# Designing a nanobody against a sulfur carrier protein

An arginine on a helix marks this binding site, offering both a positive charge and a long side chain to lie against. It belongs to the target, the molybdopterin synthase sulfur carrier subunit from Candidatus Hadarchaeia. All structures and binding effects here are computed predictions, not measurements.

Target: MKVKVKFIGAFRDAAGVSETEVSGVKNIRGLFDALVKNFGENLKNEMFDPKTNNLLDWVFVSLNGKTVRLPEDLDRPLQNGDVIVIYPPLAGG

Starting nanobody: QVQLQESGGGLVQAGGSLRLSCAVSGIDEVVDDMYWYRQAPGKQRELVAIILDNGETIYADSAKGRFTISRDNTKNTVYLQMDNLKPEDTAVYYCNADKDNRDYWGQGTQVTVSS

This is the structural model for those sequences.
Amino acid sequence: MKVKVKFIGAFRDAAGVSETEVSGVKNIRGLFDALVKNFGENLKNEMFDPKTNNLLDWVFVSLNGKTVRLPEDLDRPLQNGDVIVIYPPLAGG
Amino acid sequence: QVQLQESGGGLVQAGGSLRLSCAVSGIDEVVDDMYWYRQAPGKQRELVAIILDNGETIYADSAKGRFTISRDNTKNTVYLQMDNLKPEDTAVYYCNADKDNRDYWGQGTQVTVSS
């Protein structure tokens, strides 16, 4: 099972790529864990508070074009071929 | 050499419309994702609209219902249709595009909305 992740703005800069494929993840929480392992401290620091390990409030996620509520939907399941977009705040919110 | 060229900016009355275009040249391949940013005087550049290579779109709340991003892959061009413009939309608008882990920026086009 594979999903595609697209990184926008500051997340693109932190990851060093605009997109990646991730295999073997069941939900958004597992996806984030895999992304941090794959892309290291630069991405981790852009997404999580280093002291609390809580997700930063400027991390927004779209799943197949639909907004994901975070942290509430971290256990939302993923399916093969899902497209996840990780993006920063847009103009006016 | 890859170049992005914005056009379609100008002066318009509040409530009016403008259509921005951004043509990508200097590359034979279609770019991956395309974006519109804007920067008002004294403010940081901010992301307004995103269109992915598969056609999916994401809009800023300030743009939803008024702006429409679209692309024509046969021309390697992204558009921003801006309707019901407000003075708060006054800014330099920049297009940005990704290809193969590189991104490219245009020089910007000025949009000025008078009250």

Numbering is sequential along each chain, with no antibody scheme. Target residues are labelled as such, and all others are the nanobody's. Each mutant is built on and compared with the best design so far, initially the starting nanobody.

## D33S/Y35F

Problem: In CDR1, D33 forms a salt bridge with target K6, and Y35 rests on target I8. What happens with serine and phenylalanine?

Solution: By the model, this mutant is less likely to bind, so it is dropped. F35 still meets target I8, but S33 has no lasting contact, probably being too short to reach the lysine.

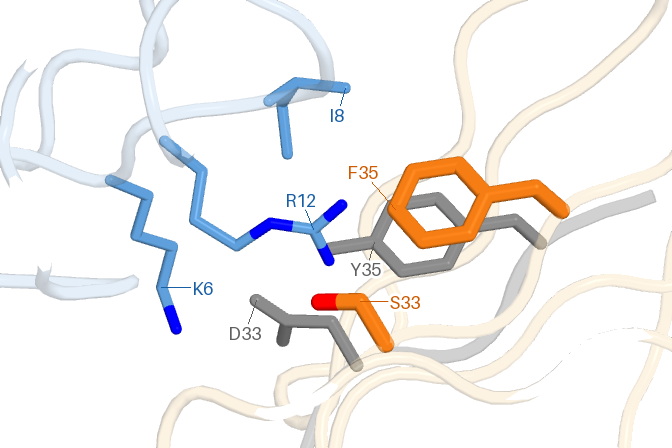
Y35F/D33S near target K6, I8 and R12, with old side chains gray, new ones orange and target residues blue. In every panel, a dashed line is a polar contact in that particular model; the discussion ignores those that don't recur across predictions.

## E56Q/N96D/N101V

Problem: E56 in CDR2 lies against target N64 and G65. In CDR3, N96 hydrogen-bonds to target R12, while N101 touches target V17 and bonds to the backbone of target S18. How does replacing all three fare?

Solution: The predicted chance of binding is about the same, and the starting design stays. Q56 only grazes the target and D96 loses its contact, but V101 meets target R12, G16 and V17, which may compensate.

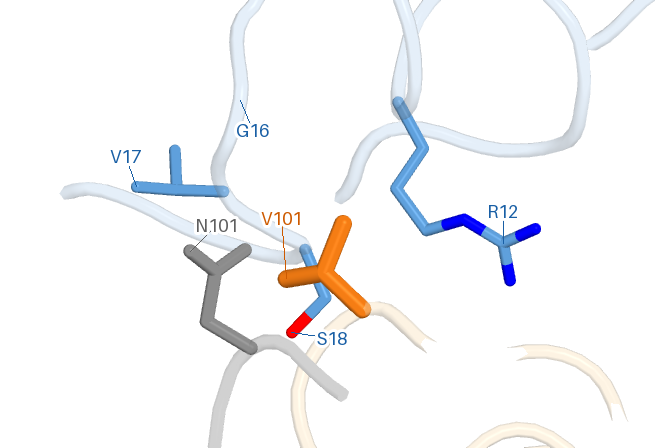
N101V beside target R12, G16, V17 and S18.

## D33Q/Y35K/I50R

Problem: D33 pairs with target K6, while Y35 and CDR2's I50 cover target I8. What do glutamine and two positive residues do here?

Solution: Binding becomes far less likely in the model, and the mutant is discarded. It has no reliable pose, possibly because charges suit the nonpolar isoleucine poorly.

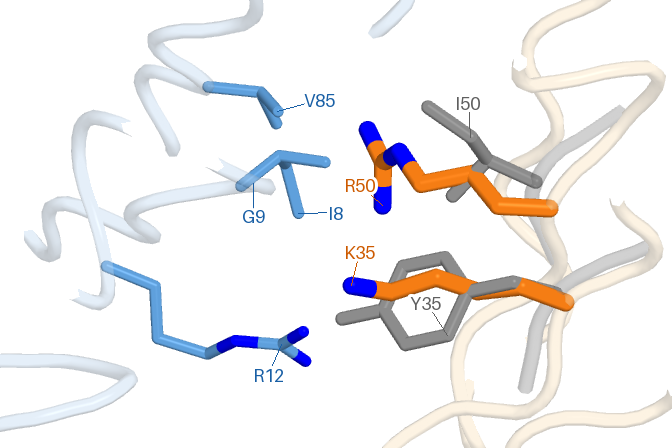
I50R/Y35K overlaid on the earlier pose, near target I8 and R12.

## V30P/N101S

Problem: V30 in CDR1 has no stable contact, and N101 meets target V17 and S18. What follows from proline and serine?

Solution: The model finds this mutant less likely to bind, so it is set aside. P30 stays off the target and S101 merely brushes target V17 and S18. That looser fit may be the cost, though neither mutation is isolated.

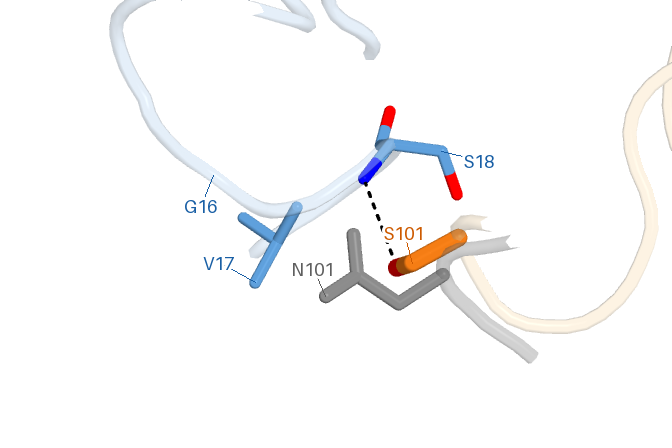
N101S beside target G16, V17 and S18.

## L52N/N101I

Problem: L52 in CDR2 lies against target K6, and N101 bonds to the backbone of target S18. What if these positions swap polar and nonpolar character?

Solution: Modelled binding is much less likely, and neither mutation is kept. No dependable pose emerges. Since nonpolar valine was tolerated at 101, losing leucine's contact with the lysine is a plausible cause.

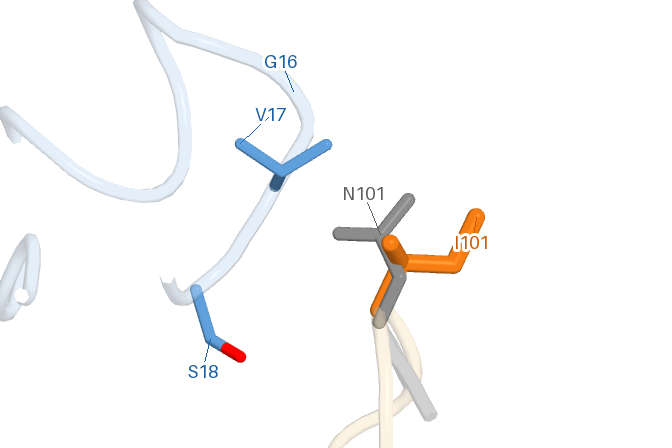
N101I overlaid on the earlier pose, near target V17 and S18.

## N101V/D103Y

Problem: N101 touches target V17 and S18, and D103 in CDR3 forms a salt bridge with target R12. How do valine and tyrosine compare?

Solution: The pair is far less likely to bind, by the model, and is dropped. Valine's earlier tolerance casts suspicion on tyrosine, but without a trustworthy pose the reason is unclear.

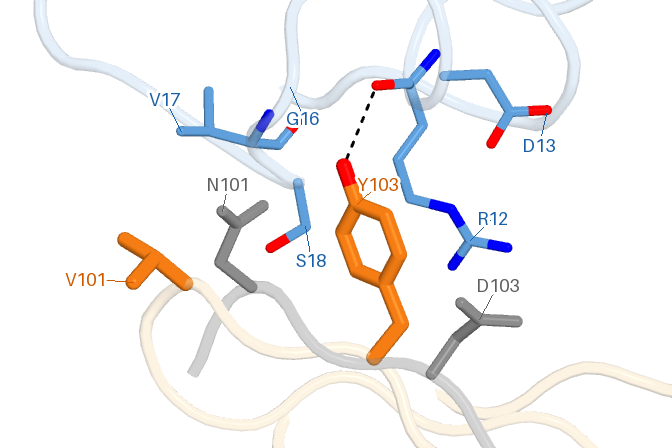
D103Y/N101V near target R12, V17 and S18.

## N101S/D103W

Problem: N101 again starts against target V17 and S18, and D103 against target R12. What about serine with tryptophan?

Solution: This mutant is more likely to bind, by the model, and becomes the best design so far. S101 preserves asparagine's contacts, while W103 spreads over target R12, G16 and V17. Its broad ring may repay the lost salt bridge, though it is not tested alone.

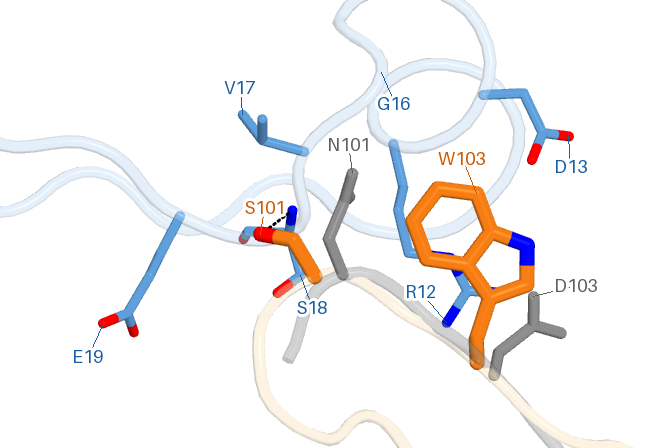
N101S/D103W near target R12, G16, V17 and S18.

## I50F/D98I/W103F

Problem: I50 touches target I8, D98 in CDR3 pairs with target R12, and W103 covers target R12, G16 and V17. How do these nonpolar replacements fare?

Solution: The model makes binding far less likely, so none is kept. F50 adds target V85 and Y87, but I98 cannot form a salt bridge and F103 retains only target R12. N96 also loses its hydrogen bond, suggesting a weakened hold on the arginine.

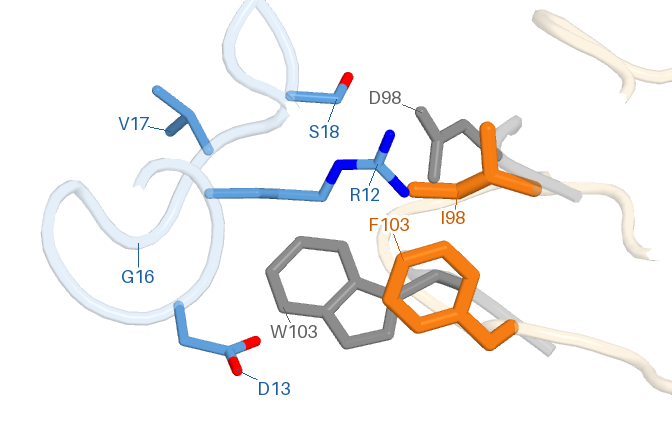
W103F/D98I near target R12, G16, V17 and S18.

## I58L/D98R

Problem: I58 in CDR2 rests on target V85 and Y87, and D98 pairs with target R12. What do an isomer and a charge reversal bring?

Solution: The mutant is predicted to be much less likely to bind and is discarded. No reliable pose is found, perhaps because R98 repels the target's arginine.

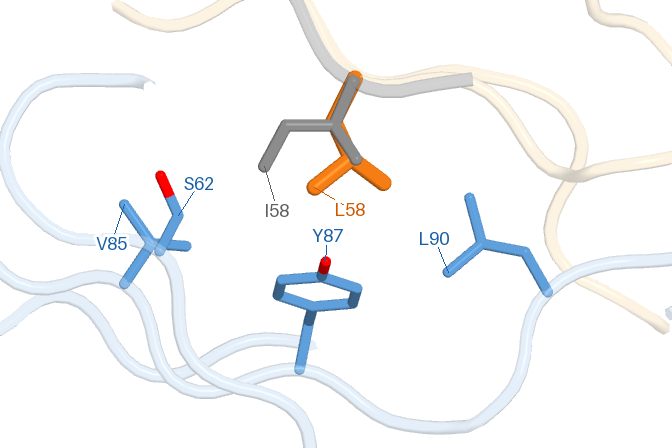
I58L overlaid on the earlier pose, near target V85 and Y87.

## D33Q/E56N

Problem: D33 pairs with target K6, and E56 now hydrogen-bonds to target S62 and the backbone of target G65. What if both become neutral amides?

Solution: Binding is more likely, by the model, and both mutations carry forward. Q33 hydrogen-bonds to target K6, N56 only skims target N64 and G65, and D100 takes over from S101 in bonding to target S18. Shedding negative charge near target E19 may help at 33, but the contacts do not settle the cause.

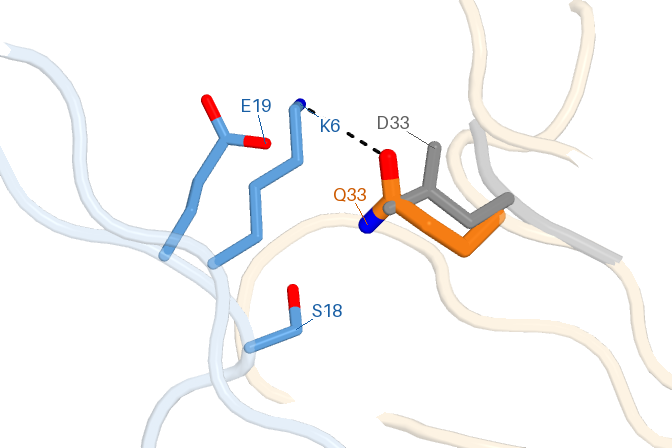
D33Q near target K6, S18 and E19.

## Y59F/S101P

Problem: Y59 in CDR2 grazes target L90, and S101 now only brushes target G16 and V17. What do phenylalanine and proline change?

Solution: In the model, this mutant is far less likely to bind, and it is dropped. F59 still grazes target L90. P101 makes a backbone hydrogen bond with target R12 and D100 gains a salt bridge there, but N96 loses its bond. Proline may be reshaping the loop unfavorably.

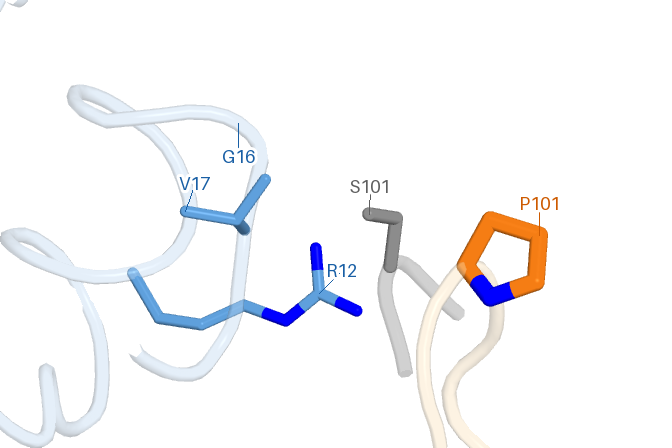
S101P beside target R12, G16 and V17.

## D98E/W103Q

Problem: D98 meets target R12 and S18, and W103 now spans target R12, D13, G16 and V17. How do a longer acid and an amide fare?

Solution: Predicted binding becomes much less likely, so both are set aside. E98 keeps the salt bridge and Q103 hydrogen-bonds to target R12, but N96's bond disappears. Glutamine touches only the arginine, suggesting that the ring's wider coverage matters.

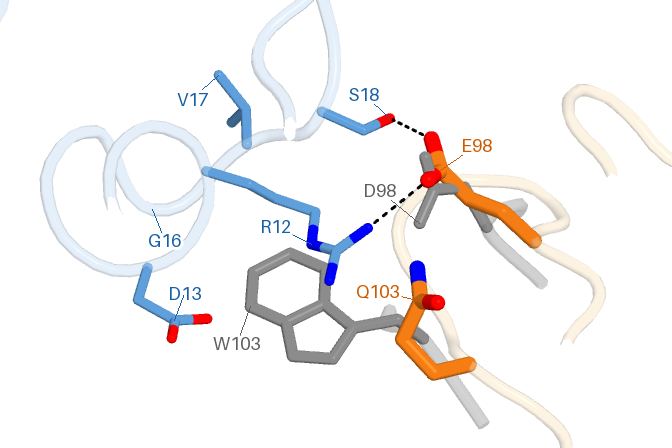
W103Q/D98E near target R12, D13, G16, V17 and S18.

## Y35E/S101W/W103F

Problem: Y35 rests on target I8, S101 skims target G16 and V17, and W103 spans target R12 to V17. What happens with an acid at 35 and tryptophan shifted to 101?

Solution: The model rates binding far less likely, and nothing carries forward. With no dependable pose, charge against target I8, crowding at 101 and the smaller ring at 103 all remain suspects.

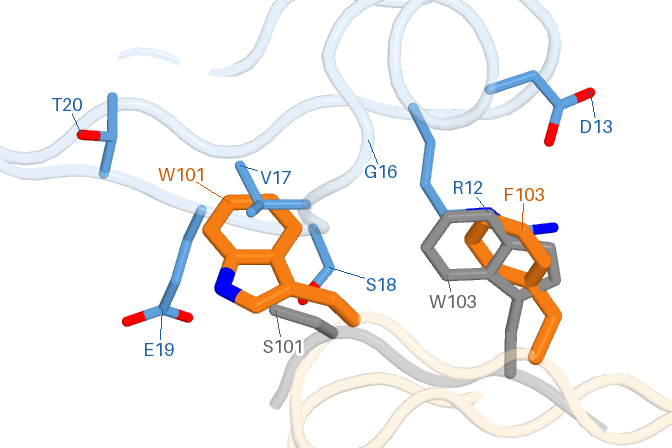
W103F/S101W overlaid on the earlier pose, near target R12, G16 and V17.

## N56Y/D98E/D100R

Problem: N56 grazes target N64 and G65, D98 pairs with target R12, and D100 in CDR3 bonds through its backbone to target S18. What do larger side chains do?

Solution: This mutant is much less likely to bind, by the model, and is discarded. Y56 fits more closely, and E98 and R100 retain the old interactions. W103 leaves target G16 and framework L47 leaves target P88, but these shifts hardly explain so large a drop.

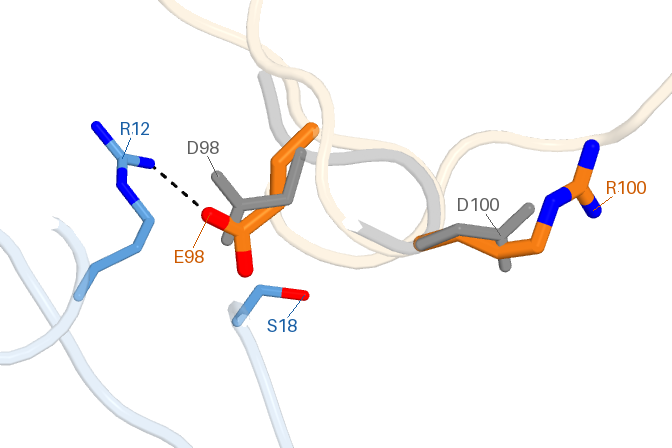
D98E/D100R beside target R12 and S18.

## Q33W/I58Y/D98Y

Problem: Q33 bonds to target K6, I58 touches target Y87, and D98 pairs with target R12. How do aromatics fare in their places?

Solution: Binding is far less likely in the model, so the mutant is dropped. It has no credible pose, perhaps because bulky rings crowd the interface and remove partners for the target's positive charges.

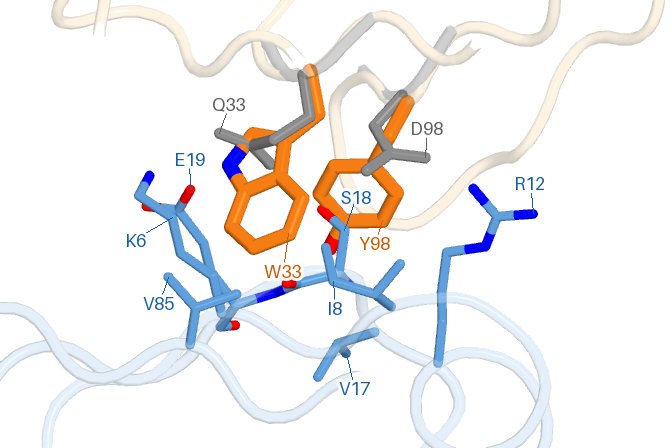
Q33W/D98Y overlaid on the earlier pose, near target K6, R12 and S18.

## Q33D/N56D/W103E

Problem: Q33 bonds to target K6, N56 skims target N64 and G65, and W103 covers target R12 and nearby residues. What if all become acids?

Solution: By the model, they make binding much less likely, and none is kept. D56 still only skims the target. D33 and E103 form salt bridges with target K6 and R12 but sit near target E19 and D13, respectively. Repulsion and the missing ring probably outweigh those bridges.

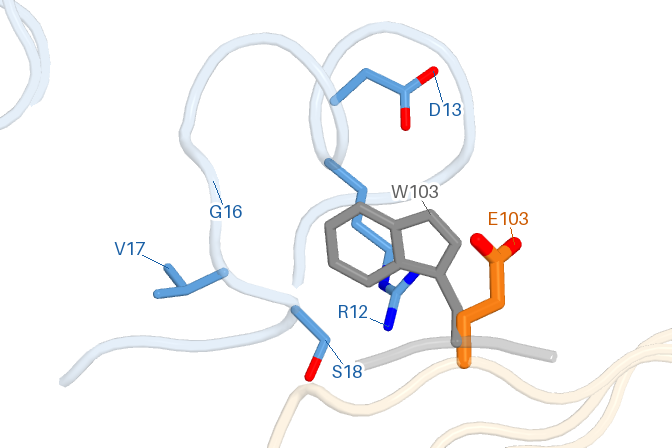
W103E near target R12, D13, G16 and V17.

## V30P/V31M/R102V

Problem: V30 and V31 in CDR1 and R102 in CDR3 have no lasting target contacts. What does changing them do?

Solution: The model finds the mutant more likely to bind, making it the best design so far. The new residues also stay off the target, but S101 regains target V17 and replaces D100 in bonding to target S18. An indirect effect on loop shape is plausible.

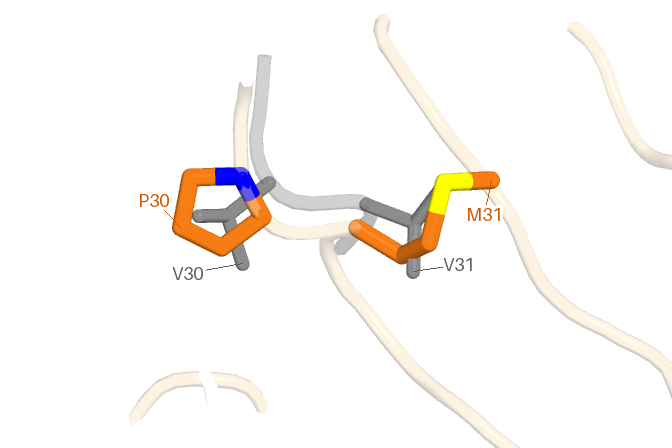
V30P/V31M, with no target residue close enough to draw.

## Q33R/L52P/S101T

Problem: Q33 bonds to target K6, L52 touches target K6 and V85, and S101 meets target V17 and S18. How do arginine, proline and threonine compare?

Solution: Modelled binding is far less likely, and the mutant is discarded. No reliable pose emerges. R33 may repel the lysine, and P52 may distort CDR2.

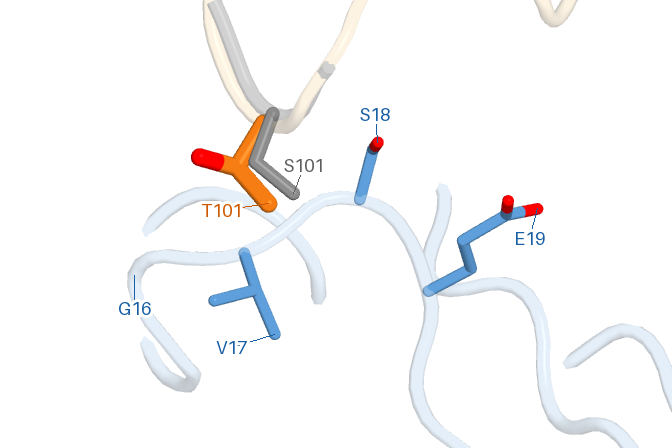
S101T overlaid on the earlier pose, near target V17 and S18.

## What this target wants

The best design overall carries V30P/V31M/D33Q/E56N/N101S/R102V/D103W. By the model, it is far more likely to bind than the starting nanobody, and its interface is predicted with confidence.

Final nanobody: QVQLQESGGGLVQAGGSLRLSCAVSGIDEPMDQMYWYRQAPGKQRELVAIILDNGNTIYADSAKGRFTISRDNTKNTVYLQMDNLKPEDTAVYYCNADKDSVWYWGQGTQVTVSS

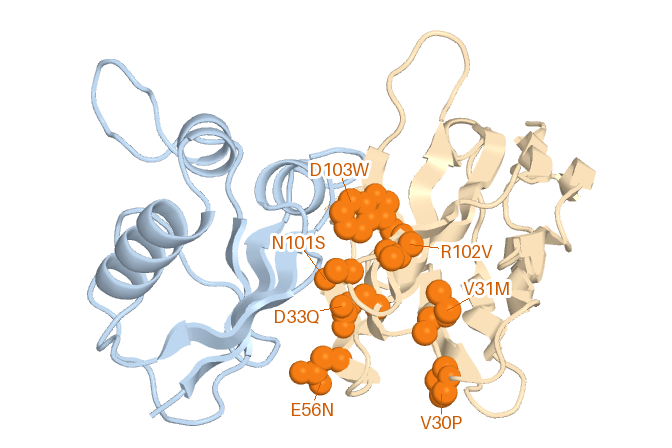
The final complex, with the target pale blue, the nanobody pale orange and side chains that differ from the start as orange spheres.

Because mutations came in groups, single-position preferences are inferences. Around target R12, the predictions favor hydrogen bonding from N96, a short acid at 98 and a broad tryptophan at 103, with a small polar S101 against target V17 and S18. At target K6, they favor a neutral hydrogen-bonding Q33, alongside nonpolar L52 and acidic D53.

They also favor keeping Y35 and I50 on target I8, and I58 on target V85 and Y87. Framework residues E46, L47, A60 and S62 hold the target's tail, from P88 to A91, though none was varied.

The predictions argue against charges facing target I8, positive residues facing target K6 or R12, proline at 52 or 101, and trading W103 for a smaller side chain, even one that adds a salt bridge.